# Side-chain changes in a minibinder against an ester cyclase

The target is an ester cyclase from Archangiaceae: MNAQQARELYERYLTRLYVQRDVESMTDFFAPDVVAQPLPAGLPEGVPGLKLMARVWLESFSDIRFTIHSFLYDQGLVAVRLAVTGVHTGSFMGIAPTGRRVEITDHPHFRLHNGKVVEIWDQLDMMSLLQQLGAIPPAVQAA

The starting minibinder is: SLEEIVANPKTPDEVTRAMVVLAYRYLRTGDEDAARRLARLLRGTRDPEVRFPASMLLSDFGPEQSPPERRRRVADLIAS

Folding the sequences together gives this model.
Amino acid sequence: MNAQQARELYERYLTRLYVQRDVESMTDFFAPDVVAQPLPAGLPEGVPGLKLMARVWLESFSDIRFTIHSFLYDQGLVAVRLAVTGVHTGSFMGIAPTGRRVEITDHPHFRLHNGKVVEIWDQLDMMSLLQQLGAIPPAVQAA
Amino acid sequence: SLEEIVANPKTPDEVTRAMVVLAYRYLRTGDEDAARRLARLLRGTRDPEVRFPASMLLSDFGPEQSPPERRRRVADLIAS
Repeated sequence: MNAQQARELYERYLTRLYVQRDVESMTDFFAPDVVAQPLPAGLPEGVPGLKLMARVWLESFSDIRFTIHSFLYDQGLVAVRLAVTGVHTGSFMGIAPTGRRVEITDHPHFRLHNGKVVEIWDQLDMMSLLQQLGAIPPAVQAA
Repeated sequence: SLEEIVANPKTPDEVTRAMVVLAYRYLRTGDEDAARRLARLLRGTRDPEVRFPASMLLSDFGPEQSPPERRRRVADLIAS
């Protein structure tokens, strides 16, 4: 697999899961025993845990869109910098739908083996998201 | 208001929001009152769907966002 093939695989994943909203498509991208880092406390290991996380996003946001700003591939390791946008149309983290459009930057890293992700490192900017939704104070406040 | 919800949450969504805000305050600032209030809410709630968002928030705090001892304490509170 080369860099272009890895990018096309990732773009298909984003489209099938988030644009077409097909949670079951995750089995085509992730190995069943994929290691997610971090894994939130209380989630099952492997694809089942990742499906639960995906359902949170899909139930809470509509019109999810991506822009890939950087895509690096070397010896099975992928590093991505992307912008993600969506509209807050369902309950999220106890926040009733606000109708607000949000934008966050995400930096997932993942390891591919035999065309499937076997390990993923992804730390979403949840604090920015909660601030955009008005759920917590801004990180920096003017006096 | 957010402060009223955090002080006296009345619905499951409000309990979830209060847990998230209190976890955020403790993780960012070390506010000990926030940690104690979070612990009380976690003890009073059996519903995993109410508790789970605090786990998601914790997962987004790396070493540059919060010291390891604060992250460990929140993890321990959620696990209990």

All the structures and binding outcomes here are computational predictions, and none comes from an assay.

1. After R28→V and F61→A, the binder is predicted to hold the target more loosely than the parent sequence, here the starting design, does. The binder's F61 sits in a loop against target M127, while R28 in helix 2 only grazes target M127 and A139. Losing the aromatic ring may be the cost, but the mutant cannot be placed reliably on the target, and either change could be responsible.

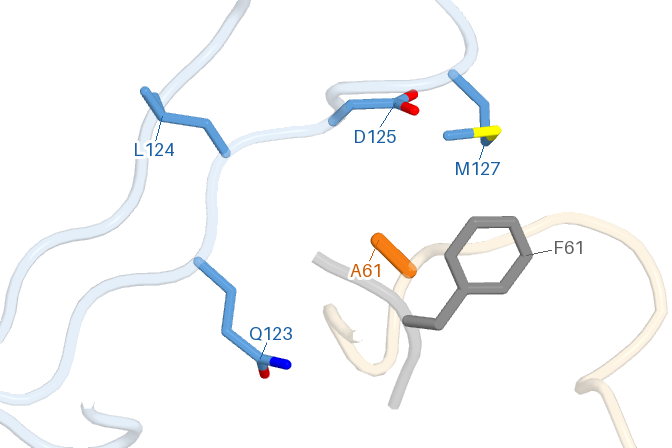
F61→A near target Q123, L124 and M127, with the old side chain in gray, the new one in orange and the target's residues in blue. Throughout, dashed lines are the polar contacts of just the one model drawn; a bond that most other predictions lack is treated as absent in the text.

2. If L2→I and I78→V are made, binding is likely to be poorer. The binder's L2 in helix 1 and I78 in helix 5 only brush target A135 and A41, respectively. Such faint contacts do not explain the loss, and the mutant gives no dependable model of the complex.

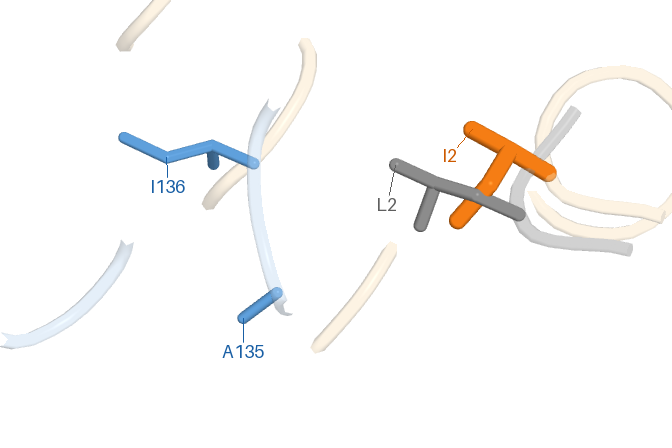
L2→I beside target A135 and I136.

3. The D60→Y change greatly boosts predicted affinity, and this mutant becomes the parent sequence. In the binder's helix 4, aspartate touches target M126 and hydrogen-bonds to the backbone of target L124. Tyrosine trades that bond for packing across target Q123, L124 and M126, which suggests that this patch prefers a broad ring to a small charged group. Nearby, binder F52 gains contact with target P40, and both F52 and M56 reach target M53. Binder S55 loses its hydrogen bond to target A41, and binder Q65 leaves target M127.

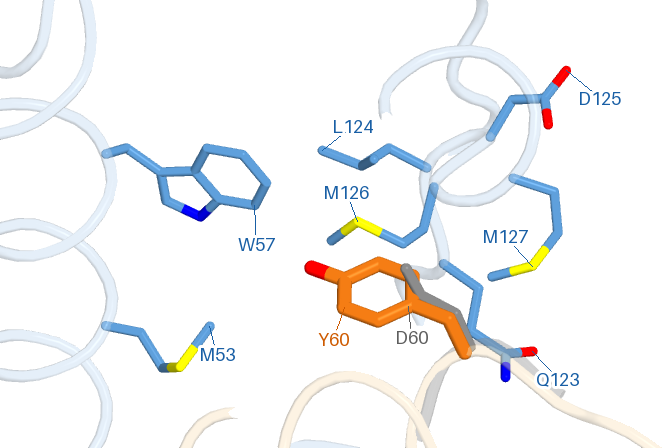
D60→Y among target M53, W57, Q123, L124 and M126.

4. After S59→V, the binder is expected to grip far more loosely than the parent sequence does. At this helix 4 position, both residues touch target P38 and P40 and make a backbone hydrogen bond to target Q123. However, binder F52 and M56 lose target M53, and binder S55 loses target A41. The bulkier, branched valine may nudge the helix out of its seat.

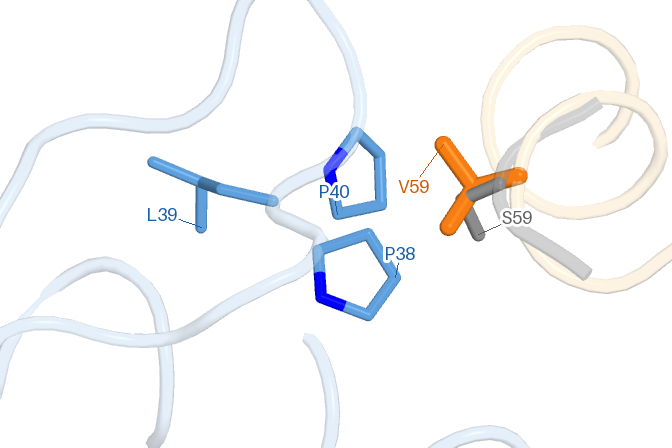
S59→V next to target P38, L39 and P40.

5. If L57→M is made, predicted binding is much poorer. Leucine, in the binder's helix 4, only skims target M93, M126, M127 and L130, whereas methionine settles against M93 and L130. That closer fit seems to come at its neighbors' expense: binder F52 and M56 both part from target M53, and M56 also loses target F92.

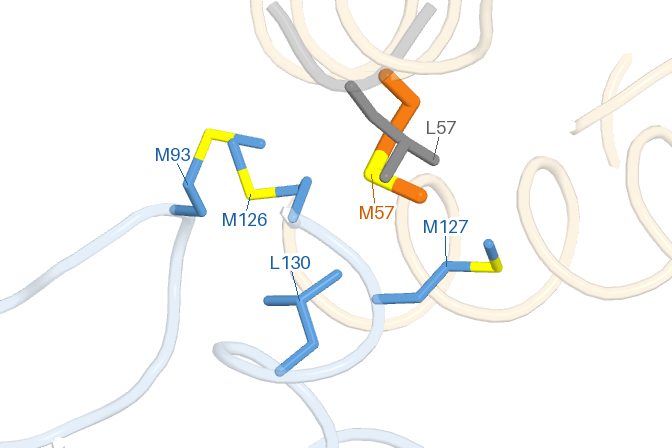
L57→M with target M93, M126, M127 and L130.

6. The D13→H and F52→L changes severely compromise computed affinity. In the binder's helix 2, D13 rests on target G94, while histidine hardly reaches it. In helix 4, leucine keeps target L43 and picks up target V56, but gives up the ring's contacts with target P40 and M53. Binder M56 also loses target M53 and F92, although binder S55 regains its hydrogen bond. Reduced hydrophobic packing is a plausible cause, but the two changes cannot be separated.

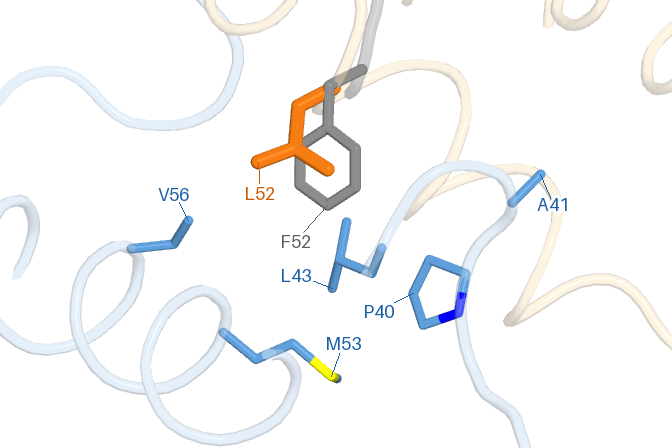
F52→L near target P40, L43, M53 and V56.

7. After M56→V, the modelled binder holds on far more loosely than the parent sequence does. The binder's methionine extends from helix 4 into a hydrophobic cluster of target M53, V56, W57, F92 and M93. Valine keeps only M53 and M93, and binder F52 slips off target P40. Valine is probably too short to fill the space, and the return of binder S55's hydrogen bond does not compensate.

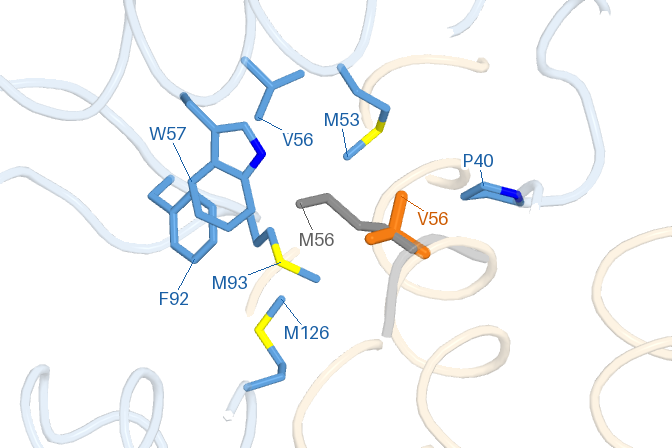
M56→V among target M53, V56, W57, F92 and M93.

8. If R17→L is made, binding is likely to be better, so the change joins the parent sequence. Arginine, in the binder's helix 2, lies against target G94 and hydrogen-bonds to the backbone of target G134. Leucine keeps only the G94 contact, and binder S55 loses its touch on target A41. The contacts do not explain the gain, though an uncharged, helix-friendly residue may suit the nonpolar surface around target M93 and I95.

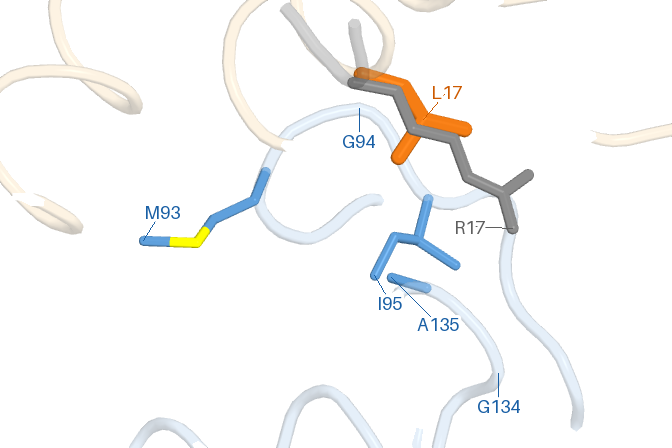
R17→L beside target M93, G94, I95 and G134.

9. The Y60→W change sharply reduces predicted affinity. Tryptophan keeps target M126, reaches target W57 and makes a backbone hydrogen bond to target Q123, but gives up tyrosine's packing on Q123 and L124. One helical turn away, binder M56 loses target M53, W57 and F92. The larger ring appears to crowd that methionine out of its cluster.

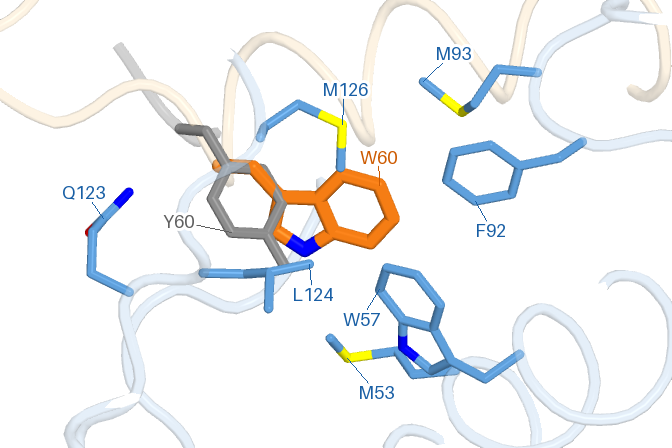
Y60→W with target M53, W57, F92, Q123 and M126.

10. After T16→A and F61→I, the binder is predicted to hold on more tightly than the parent sequence does, and both changes carry forward. In the binder's helix 2, threonine presses against target M93 and G94, which alanine only grazes. In the loop, isoleucine sits on target M127 just as phenylalanine does. Smaller side chains might let the surfaces settle together more easily, but no new contact accounts for the gain, and neither change can take sole credit.

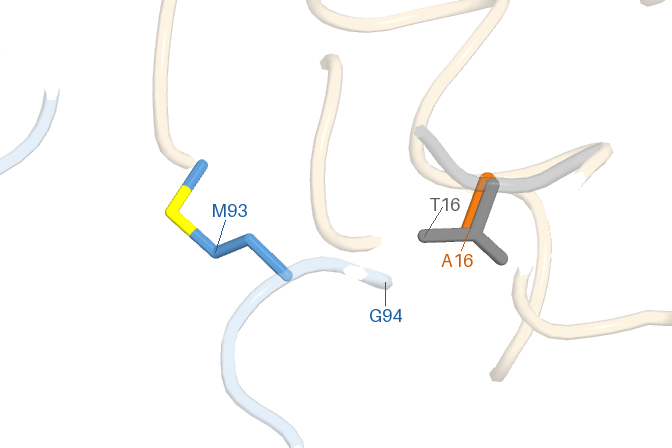
T16→A next to target M93 and G94.

11. If L17→R and Y60→Q are made, binding is expected to be far poorer. In the parent sequence, L17 touches target G94 and I95, while Y60 spreads over target P38, Q123, L124 and M126. The mutant has no trustworthy bound structure. It restores the less favored arginine and removes the aromatic ring, so both changes may contribute.

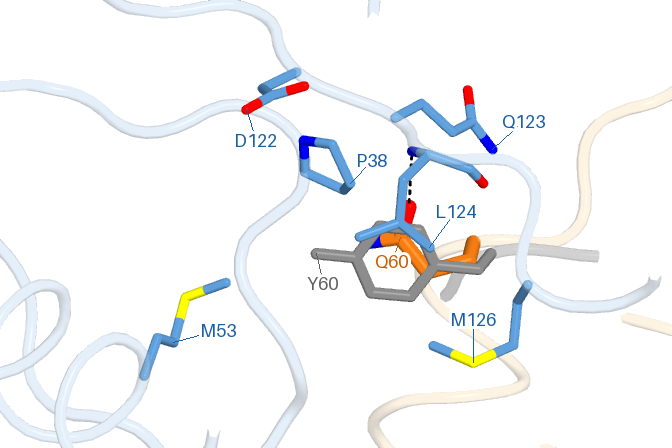
Y60→Q near target P38, Q123, L124 and M126.

12. The L57→I and Y60→E changes greatly compromise modelled affinity. Binder L57 lies against target M127 in the parent sequence, beside the patch that binder Y60 covers. Isoleucine branches close to the backbone, which helices tolerate less well, and glutamate puts a negative charge back at position 60. Either could hurt, but the mutant's placement is too uncertain to show how.

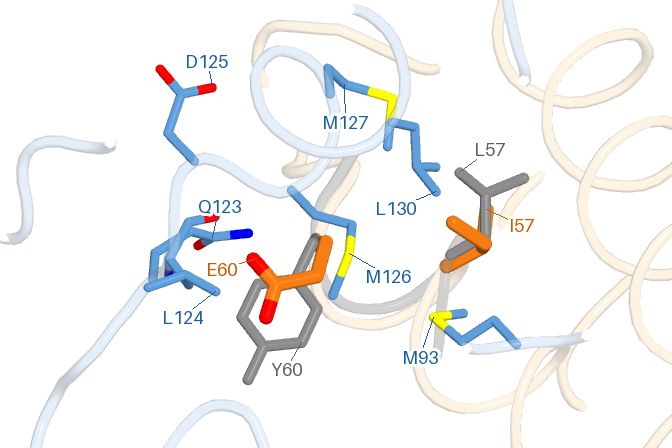
Y60→E and L57→I with target Q123, L124, M126, M127 and L130.

13. After Y60→Q alone, the predicted hold is far looser than that of the parent sequence. Glutamine still touches target Q123 and M126, keeps the backbone hydrogen bond to Q123 and adds a bond to the backbone of target L124. Yet the packing on target P38 and L124 disappears, binder V20 loses target M93, and binder M56 loses target F92. As with aspartate, a bond to L124 seems a poor substitute for tyrosine's packing.

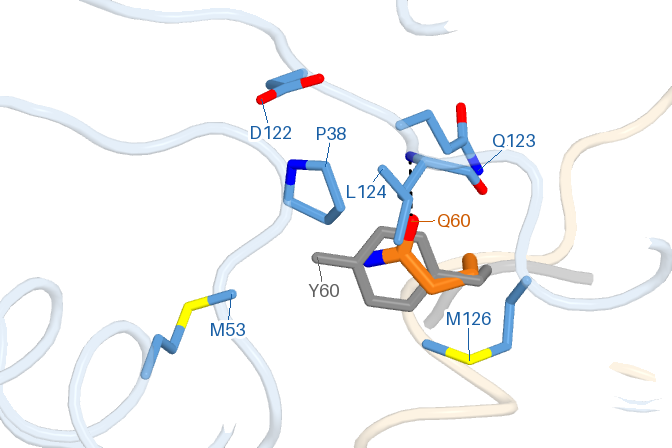
Y60→Q among target P38, M53, Q123, L124 and M126.

14. If F52→V is made, binding is likely to be much poorer. The binder's phenylalanine spans target P40, L43 and M53, whereas the valine mutant yields no reliable complex. Valine is presumably too small to bridge that surface, which fits the earlier loss in the mutant carrying leucine here.

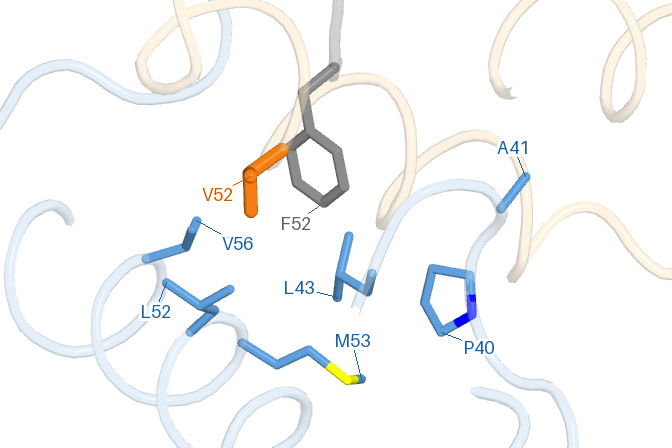
F52→V beside target P40, L43, M53 and V56.

15. The A16→S and P53→R changes cut predicted affinity steeply. Binder P53, in helix 4, rests on target M93, and binder A16 lightly brushes target M93 and G94. Polar and charged groups may be unwelcome beside that methionine, but with paired changes and no credible bound model, the cause stays open.

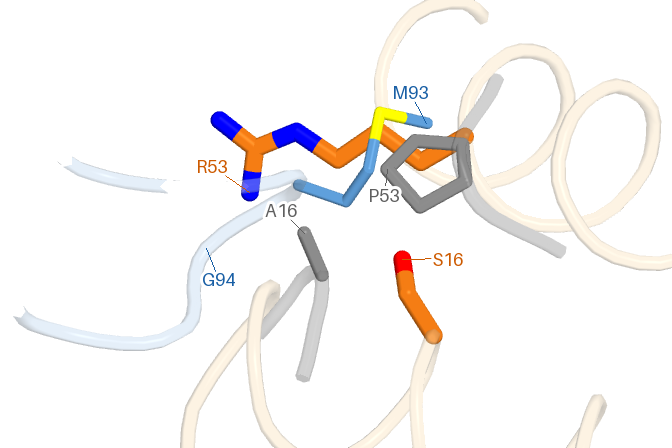
P53→R and A16→S near target M93 and G94.

16. After D13→Q, the binder is predicted to hold on about as tightly as the parent sequence does, and the change is not kept. Both side chains hydrogen-bond to target S91 and touch target G94, so the negative charge at this helix 2 position appears dispensable.

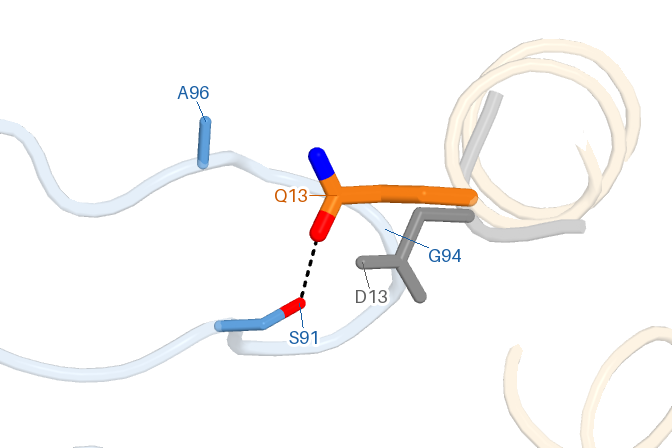
D13→Q next to target S91, G94 and A96.

The best design overall is mutant 10, which carries T16→A, R17→L, D60→Y and F61→I. Its interface is modelled with confidence, and it is predicted to bind far better than the starting design.

Its sequence is: SLEEIVANPKTPDEVALAMVVLAYRYLRTGDEDAARRLARLLRGTRDPEVRFPASMLLSYIGPEQSPPERRRRVADLIAS

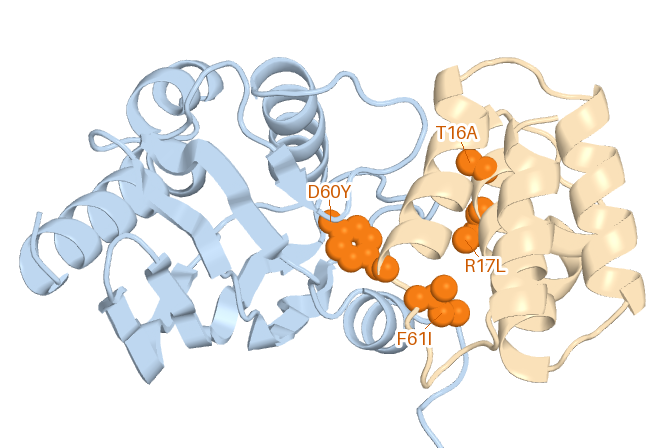
The whole final complex, with the target in pale blue, the binder in pale orange and the side chains that differ from the start as orange spheres.

The predictions favor a binder whose helix 4 carries the interface with well-fitted, largely hydrophobic side chains. That means phenylalanine at 52 across target P40, L43 and M53, a long, flexible methionine at 56 in the cluster around target W57 and F92, and tyrosine at 60 over target P38, Q123, L124 and M126. Around this core, they favor leucine at binder position 17 and the pairing of alanine at 16 with isoleucine at 61. At 13, either aspartate or glutamine supplies a hydrogen bond to target S91.

The predictions argue against shortening binder F52 or M56, and against replacing Y60 with an acidic residue, glutamine or the larger tryptophan. They also favor keeping binder S59 and L57, since valine at 59 and methionine at 57 each retain or add local contacts while disturbing the packing of F52 and M56.